The starting design is a nanobody (VHH) modelled against a DUF3224 domain-containing protein from Eurotiales. All structures and outcomes here are computed predictions, and none has been tested experimentally.

Target sequence: MALDGLNASVTSSYQMIYLPAGPDFEKDGSAVFVFTDLVESEDFEGRKGSFMTQGTGKFDATTYRVEGTFEIVPRSGKGDLGELFKEGGNGSFSSDGSNPSQVNYRFVLP

Starting nanobody: QVQLQESGGGLVQAGGSLRLSCAASGSVLSSSGMGWYRQAPGKQREFVAISDSVTTVYAGSVKGRFTISRDNAKNTVYLQMNSLEPEDTAVYYCNVLQPPYLYWGQGTQVTVSA

Computed backbone of the complex, before any changes:
Amino acid sequence: MALDGLNASVTSSYQMIYLPAGPDFEKDGSAVFVFTDLVESEDFEGRKGSFMTQGTGKFDATTYRVEGTFEIVPRSGKGDLGELFKEGGNGSFSSDGSNPSQVNYRFVLP
Amino acid sequence: QVQLQESGGGLVQAGGSLRLSCAASGSVLSSSGMGWYRQAPGKQREFVAISDSVTTVYAGSVKGRFTISRDNAKNTVYLQMNSLEPEDTAVYYCNVLQPPYLYWGQGTQVTVSA
């Protein structure tokens, strides 16, 4: 599975907490979740290797949006890509809900 | 990439039962949640039920009447719908949520006549 044009694959571990309709979510079946991702690439802007992220996210059953924020875990990676992120970073992702191939990621280096 | 194929919809009288099936193919993780939504004419698509490896959750409007189950060997999820009411008339969509991705099937029509 590739990140949005970044030529990378992601291995995820996550735990969902599904929620009823209430003050934060209009409809039953929304969720919050925690996750870790291993991101691997042969060519992430010319770099090979990996890094890991950890974060939290939510799914809104009204809009079908999936959103999350994460930190890039310092020194978690391998190769040139691991070296790029060896001091960590932050990021976010979102999807428009109706198009599973379109997930927008944003990465911020320290 | 996940592909979903629903089956089992149809016409049924109020008080009756139907069983929907949804077979998944592609890269569905065995731990991923599979579920059902529905969309009645003129209404927004709404959550019905979801099952993952640790939880099963129902919308309040169907709890006690609908049962979700899963056959991991066939990568298939089922929705047993009992005590059907005309308000249950909708297109029923199978769904897989594998954050950050959300996948849908093409839908199967369920019509409950008075």
């Amino acid at each position: 599975m590739a990140l949005d044009g970044l030529n990378a694959s992601v291995t995820s571990s996550y735990q969902m907490i599904y929620l009823p309709a209430g003050p934060d979510f209009e409809k039953d079946g929304s969720a919050v979740f925690v996750f870790t991702d291993l991101v691997e690439s042969e060519d992430f802007e010319g770099r090979k290797g990996s890094f890991m992220t950890q974060g939290t996210g939510k799914f809104d059953a009204t809009t079908y949006r999936v959103e999350g924020t994460f930190e890039i875990v310092p020194r978690s990676g391998k190769g040139d890509l691991g070296e790029l992120f060896k001091e960590g970073g932050n990021g976010s992702f979102s999807s428009d809900g109706s198009n599973p191939s379109q997930v927008n990621y944003r990465f911020v280096l320290p | 990439q996940v592909q979903l194929q629903e089956s089992g919809g149809g016409l049924v009288q109020a008080g009756g039962s139907l069983r929907l099936s949804c077979a998944a193919s592609g890269s569905v993780l065995s731990s991923s949640g599979m579920g059902w939504y529905r969309q009645a004419p003129g209404k927004q698509r709404e959550f019905v039920a979801i099952s993952d490896s640790v939880t099963t959750v129902y919308a309040g409007s169907v709890k006690g009447r609908f049962t979700i189950s899963r056959d991991n060997a066939k990568n298939t999820v089922y929705l047993q719908m009992n005590s059907l009411e005309p308000e249950d008339t909708a297109v029923y969509y199978c769904n897989v949520l594998q954050p950050p991705y959300l996948y849908w099937g093409q839908g199967t029509q369920v019509t409950v006549s008075a």

Numbering runs sequentially along each chain, without an antibody scheme. The binder sits against a largely hydrophobic set of target strands. Its CDR3 residues Leu97, Pro99, Pro100 and Leu102 cover a patch that includes target Met16, Phe33, Phe59, Phe93 and Val103. CDR1 hydrogen-bonds to target Tyr14, CDR2 rests on target Tyr18, and the framework meets target Tyr64 and the Lys27–Gly29 stretch. Each step mutates the working design, the best binder so far.

## Step 1

When aspartate 52 to glutamate, leucine 97 to isoleucine and tyrosine 103 to phenylalanine are applied, predicted binding weakens. Binder Glu52 gains a hydrogen bond to target Gln15, and Ile97 keeps the leucine's contacts while adding target Tyr18. However, binder Phe103 only grazes target Pro100, and binder Val57 leaves target Tyr18. These losses may outweigh the gains.

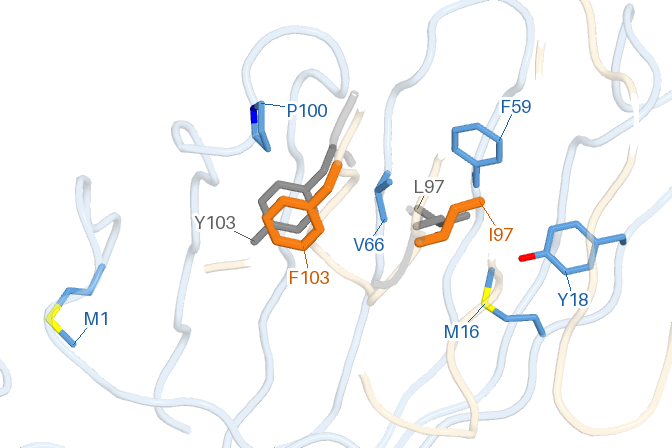
Leucine 97 to isoleucine and tyrosine 103 to phenylalanine near target Met16, Phe59 and Pro100, with old side chains gray, new ones orange and target residues blue. The close-ups each come from a single predicted structure, whose polar contacts are dashed; a bond that most other predictions lack is treated as absent in the text.

## Step 2

With leucine 97 to alanine, tyrosine 101 to leucine and tyrosine 103 to isoleucine, modelled binding worsens. Binder Leu101 still meets target Val103, but Ile103 finds no steady partner. Binder Ala97 makes a backbone hydrogen bond to target Tyr14 while giving up target Met16 and Phe59, probably leaving that hydrophobic surface underfilled.

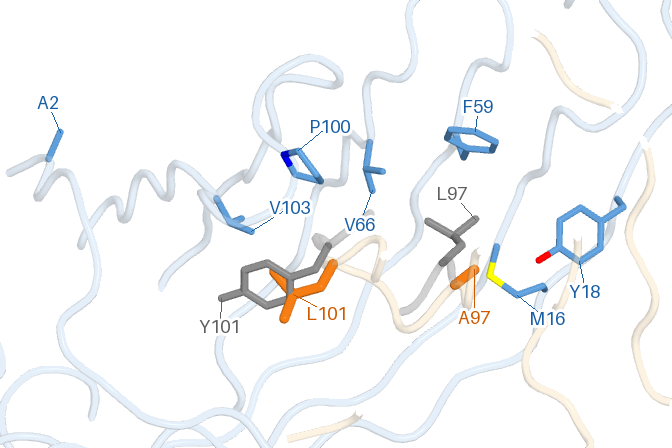
Leucine 97 to alanine and tyrosine 101 to leucine near target Met16, Phe59 and Val103.

## Step 3

If leucine 29 to aspartate, valine 57 to tyrosine and tyrosine 101 to valine were made, predicted binding would improve. In CDR2, the longer Tyr57 keeps target Tyr18 and reaches target Leu19, hydrogen-bonding to its backbone. Binder Val101 moves from target Val103 to target Pro100, while Asp29 has no steady contact. The added reach plausibly helps, and all three mutations enter the working design.

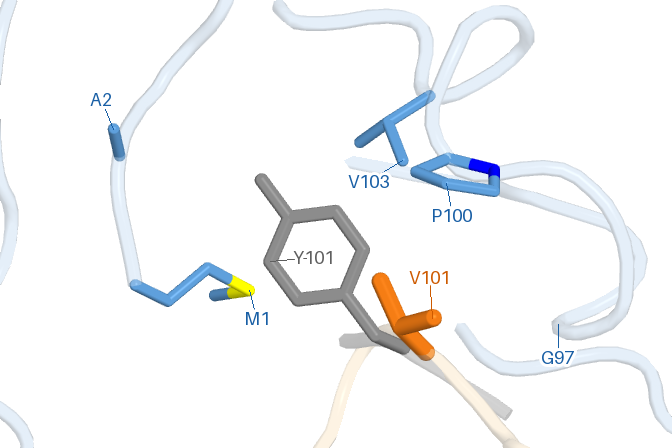
Tyrosine 101 to valine near target Pro100 and Val103.

## Step 4

In the variant with isoleucine 50 to tyrosine, aspartate 52 to methionine and proline 100 to histidine, predicted recognition is far poorer than in the working design. No reliable placement emerges, so contacts cannot identify the cause. The original Ile50 rests on target Tyr18, and binder Pro100 among target Val66, Phe93 and Val103; larger rings may fit poorly there.

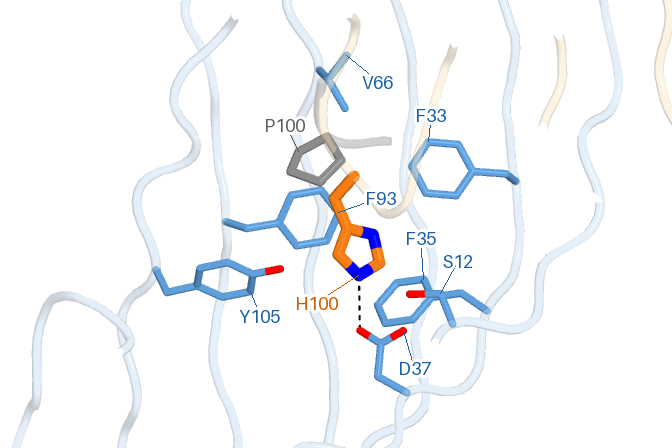
Proline 100 to histidine near target Val66, Phe93 and Tyr105.

## Step 5

The computed effect of threonine 55 to serine, valine 101 to leucine and leucine 102 to proline is unfavorable. The binder shifts, and its Ser55 loses the threonine's contact with target Tyr18, although Leu101 reaches target Ser101 through Val103. Binder Pro102 keeps target Phe59 but loses target Tyr64 and the backbone hydrogen bond to target Gly97, consistent with proline's lack of an amide hydrogen.

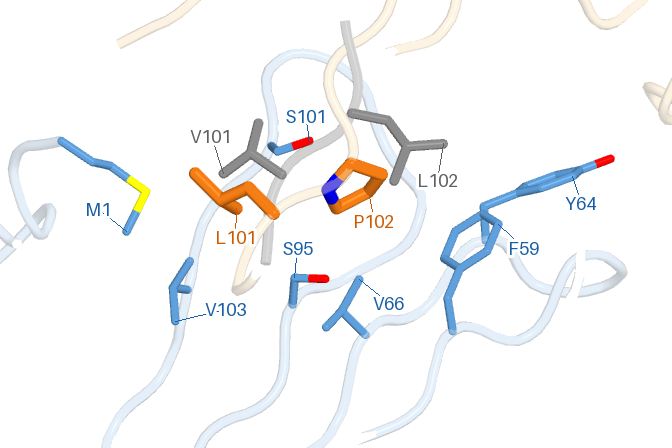
Leucine 102 to proline and valine 101 to leucine near target Phe59, Tyr64 and Val103.

## Step 6

Serine 32 to alanine, aspartate 52 to asparagine and leucine 97 to phenylalanine are predicted to make the binder more potent than the working design. The broad ring of binder Phe97 adds target Phe33 and Val66 to Met16 and Phe59. Binder Asn52 hydrogen-bonds to the target Met16 backbone, which the aspartate scarcely approached. Binder Ala32 holds target Tyr14 through its backbone, and Asp29 now bonds to that tyrosine too. Credit cannot be divided, and all three are carried forward.

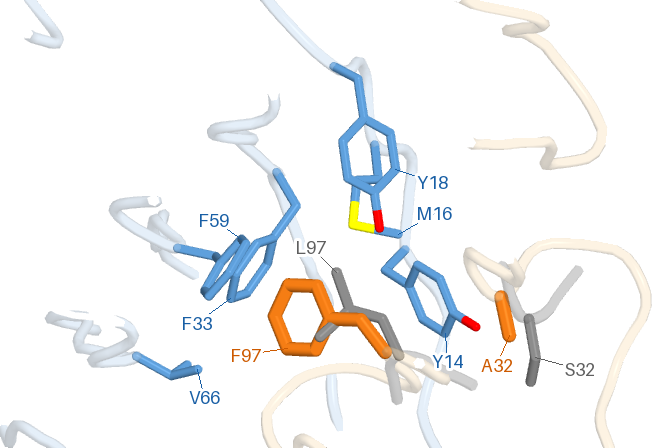
Leucine 97 to phenylalanine and serine 32 to alanine near target Tyr14, Met16, Phe33 and Phe59.

## Step 7

When serine 31 to asparagine, serine 53 to glycine and leucine 102 to valine are applied, predicted binding strengthens. In CDR1, Ser31 merely lay against target Tyr14, whereas Asn31 hydrogen-bonds to both its backbone and side chain. This may compensate for binder Ala32 losing its bond and Val102 retaining target Phe59 without Val66. Binder position 53 has no steady contact either way. All three join the working design.

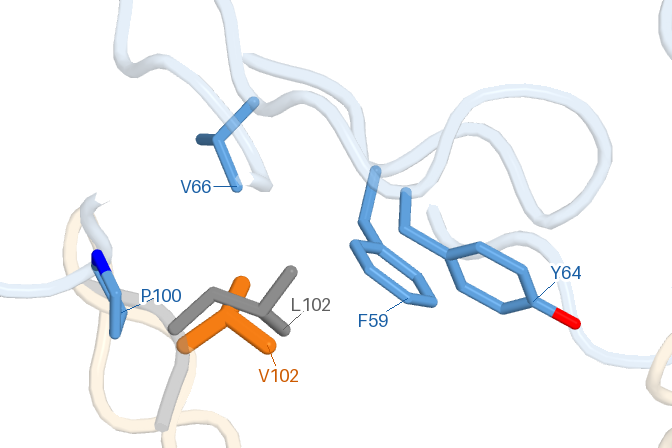
Leucine 102 to valine near target Phe59, Tyr64 and Val66.

## Step 8

With tyrosine 57 to phenylalanine, proline 99 to isoleucine and proline 100 to phenylalanine, modelled binding worsens sharply. Binder Phe57 and Phe100 both touch more target residues, but Phe100 leaves target Val103 and Ile99 leaves target Met16 and Phe33. Binder Phe97 also loses target Phe59, suggesting that the prolines hold CDR3 in a shape that serves their neighbors.

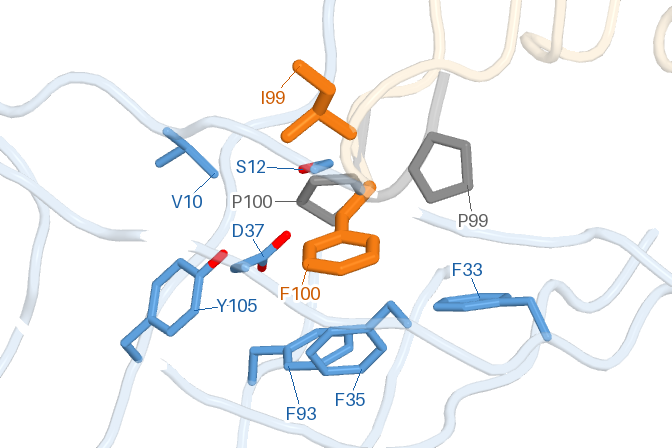
Proline 100 to phenylalanine and proline 99 to isoleucine near target Phe33, Phe35 and Phe93.

## Step 9

If aspartate 29 to phenylalanine, asparagine 31 to glycine and proline 99 to valine were made, predicted binding would be compromised. Binder Phe29 lies against target Ser13 and Tyr14, but neither it nor Gly31 has a side chain able to hydrogen-bond. Binder Val99 loses target Met16, and new backbone bonds from CDR3 to target Tyr14 apparently fail to compensate.

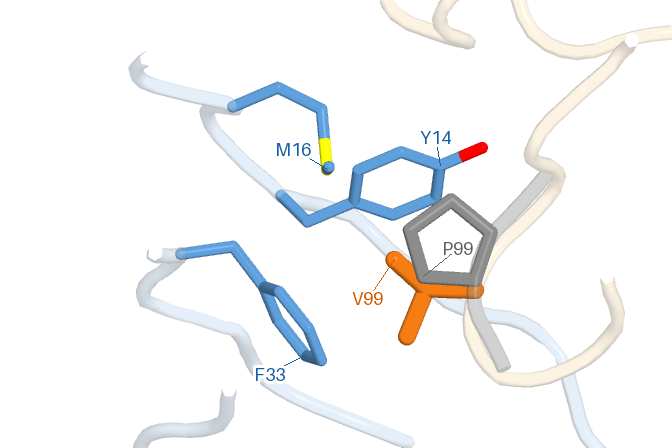
Proline 99 to valine near target Tyr14, Met16 and Phe33.

## Step 10

In the variant with alanine 32 to valine, proline 99 to methionine and proline 100 to arginine, predicted recognition is far poorer. Binder Arg100 forms a salt bridge with target Asp37, and Val32 meets target Tyr14. Yet the binder shifts, its Met99 leaves target Met16 and Phe33, and Asp29 and Asn31 lose hydrogen bonds to target Tyr14. The new charge pair seems a poor exchange for the original fit.

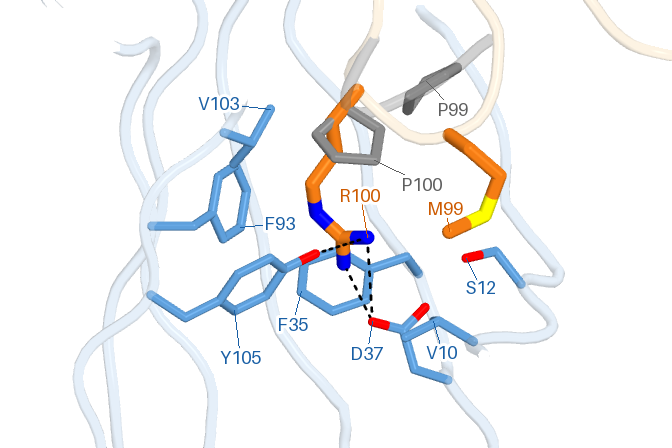
Proline 100 to arginine and proline 99 to methionine near target Val10, Asp37 and Phe93.

## Step 11

The computed effect of asparagine 52 to aspartate, phenylalanine 97 to leucine and valine 101 to tyrosine is roughly neutral. These reversions remove the bond to the target Met16 backbone and the contacts of binder position 97 with target Phe33 and Val66. Possibly offsetting this, binder Tyr101 regains target Val103, Val102 reaches target Val66, and Tyr58 forms a backbone bond with target Lys27. The working design is retained.

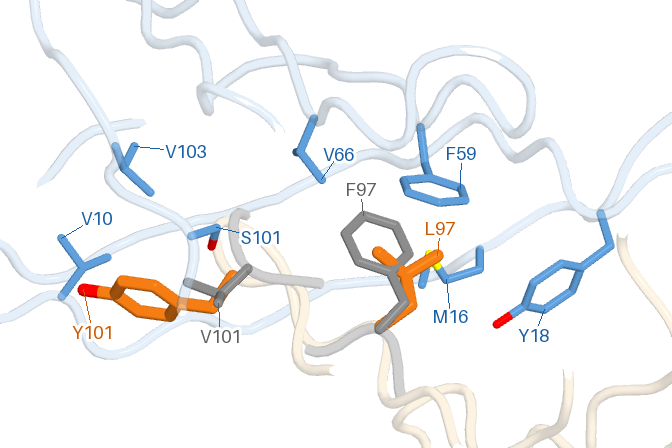
Phenylalanine 97 to leucine and valine 101 to tyrosine near target Met16, Phe59 and Val103.

## Step 12

Glycine 33 to isoleucine, phenylalanine 97 to serine and proline 100 to tyrosine are predicted to make the binder much less potent. It adopts a different orientation, with its Ile33 and Ser97 on target Ile17 and Tyr100 at target Ser13. Removing hydrophobic bulk at position 97 while enlarging the other two sites probably spoils the original fit.

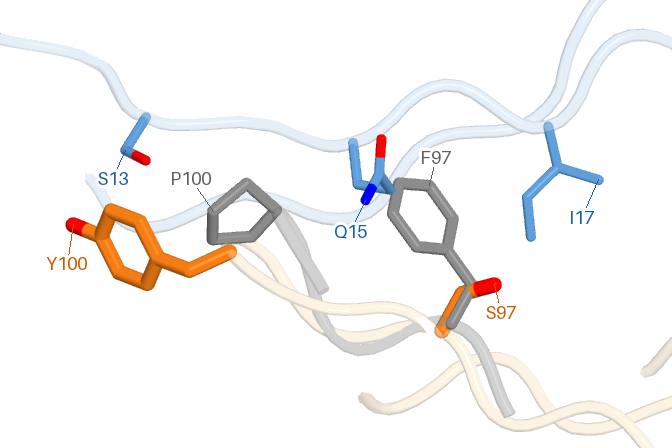
Proline 100 to tyrosine and phenylalanine 97 to serine near target Ser13, Gln15 and Ile17, with the old binder laid onto the new pose.

## Step 13

When alanine 32 to proline, glycine 33 to serine and proline 100 to isoleucine are applied, predicted binding weakens greatly. Binder Ser33 bonds to target Tyr18, and Ile100 adds target Val66 and Tyr105. However, binder Pro32 only brushes target Tyr14, and Asn31 loses its whole hold on that residue, perhaps because CDR1 is reshaped.

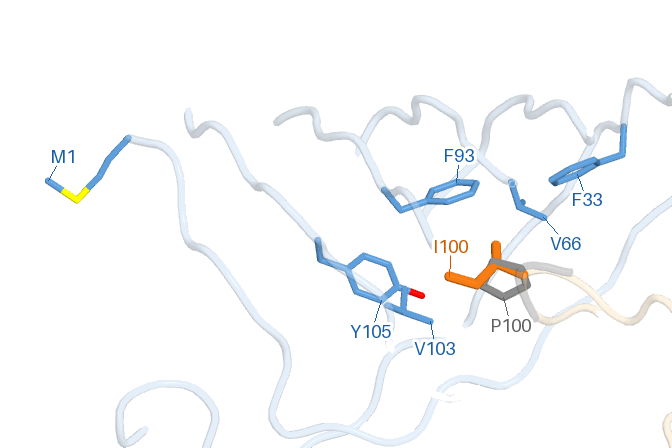
Proline 100 to isoleucine near target Val66, Phe93, Val103 and Tyr105.

## Step 14

With alanine 32 to leucine, valine 101 to isoleucine and tyrosine 103 to glutamate, modelled binding deteriorates severely. The complex has no dependable arrangement, leaving the cause unresolved. Binder Leu32 might crowd target Tyr14 and Met16, and Glu103 would put a charge near target Pro100.

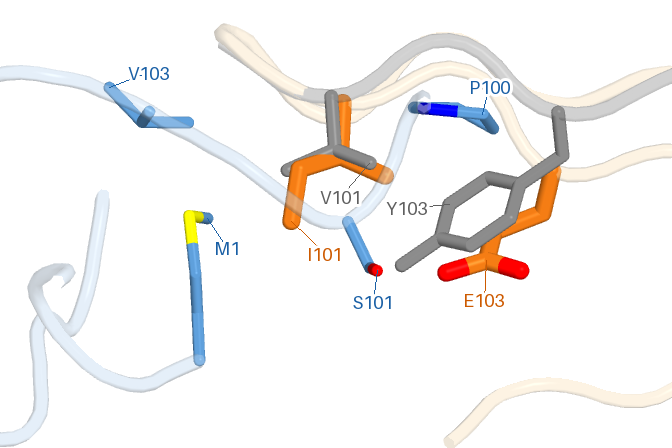
Valine 101 to isoleucine and tyrosine 103 to glutamate near target Pro100 and Val103.

## Step 15

If asparagine 52 to isoleucine, proline 99 to leucine and valine 101 to isoleucine were made, predicted binding would be badly compromised. Binder Leu99 keeps the proline's partners, and Ile101 trades target Pro100 for Ser101 and Val103. The likelier cost is polar: binder Ile52 replaces the bond to target Met16 with nonpolar contact, while Asp29 and Asn31 lose bonds to target Tyr14.

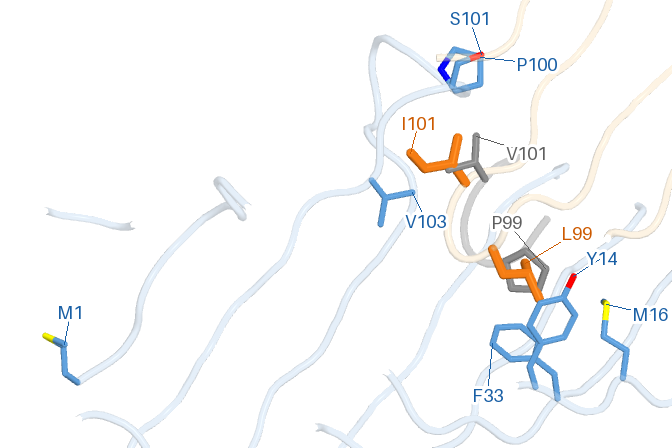
Proline 99 to leucine and valine 101 to isoleucine near target Tyr14, Met16, Phe33 and Val103.

## Step 16

In the variant with glycine 33 to arginine, isoleucine 50 to leucine and phenylalanine 97 to tyrosine, predicted recognition is far poorer. The binder cannot be placed with confidence, so any explanation is tentative. Its Arg33 adds bulk and charge near target Met16 and Tyr18, and Tyr97 adds a hydroxyl in hydrophobic surroundings.

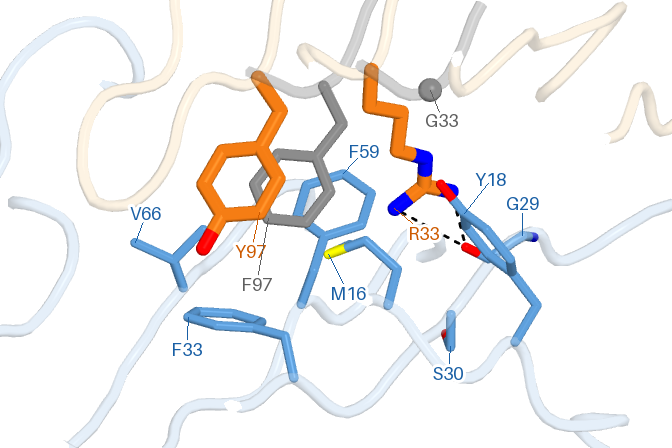
Phenylalanine 97 to tyrosine and glycine 33 to arginine near target Met16, Tyr18 and Phe59.

## Step 17

The computed effect of aspartate 29 to phenylalanine, asparagine 31 to tyrosine and proline 99 to isoleucine is strongly unfavorable. Binder Phe29 makes little contact, Tyr31 bonds to the target Ser12 backbone instead, and Ile99 spreads toward target Phe35 but leaves Met16. Losing the CDR1 hydrogen bonds to target Tyr14 again plausibly contributes.

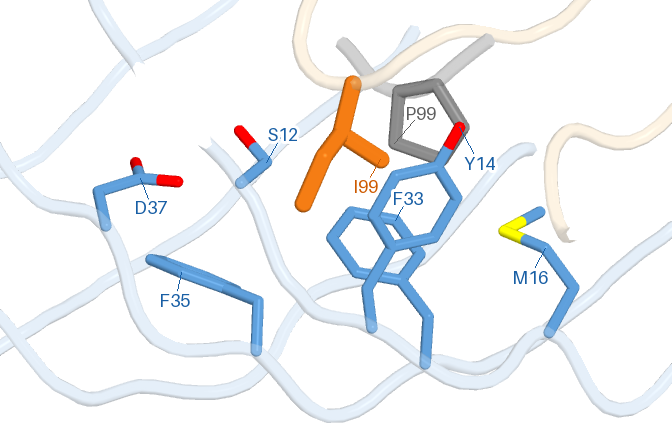
Proline 99 to isoleucine near target Ser12, Tyr14, Phe33 and Phe35.

## Final design

The best design combines steps 3, 6 and 7. It is predicted to bind far better than the starting nanobody, with a confidently modelled interface.

Final nanobody: QVQLQESGGGLVQAGGSLRLSCAASGSVDSNAGMGWYRQAPGKQREFVAISNGVTTYYAGSVKGRFTISRDNAKNTVYLQMNSLEPEDTAVYYCNVFQPPVVYWGQGTQVTVSA

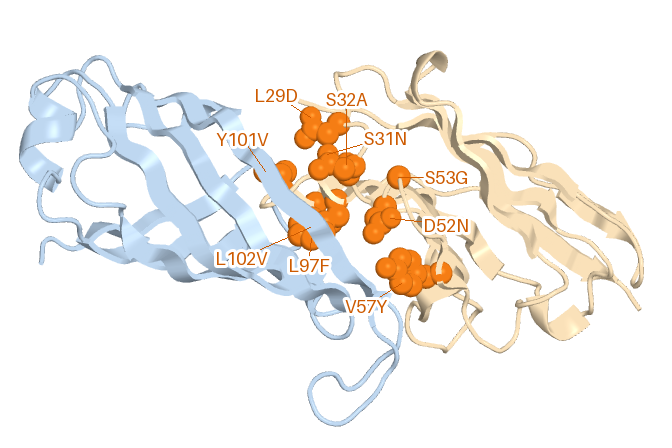
The final complex, with the target pale blue, the binder pale orange and side chains that differ from the start as orange spheres.

Because mutations come in groups, preferences at single positions remain inferences. The predictions favor a hydrophobic CDR3, with phenylalanine or leucine at binder position 97 over target Met16 and Phe59, and valine or leucine at 102 against target Phe59. They also favor binder Pro99 and Pro100, spanning target Tyr14, Met16, Phe33, Phe93 and Val103; every variant replacing either fares worse.

Around this core, the models prefer the short polar side chains of binder Asp29 and Asn31, hydrogen-bonded to target Tyr14. Binder Ile50 and Tyr57 cover target Tyr18, while Asn52 bonds to the target Met16 backbone, although aspartate appears tolerable. Framework Tyr37, Arg45 and Trp104 rest on target Tyr64, and Gln44 and Phe47 hold the target's Lys27–Gly29 stretch.

The predictions argue against enlarging binder Ala32 or Gly33, placing a small or polar residue at 97, or gaining contacts at the expense of the proline pair and the hydrogen bonds to target Tyr14.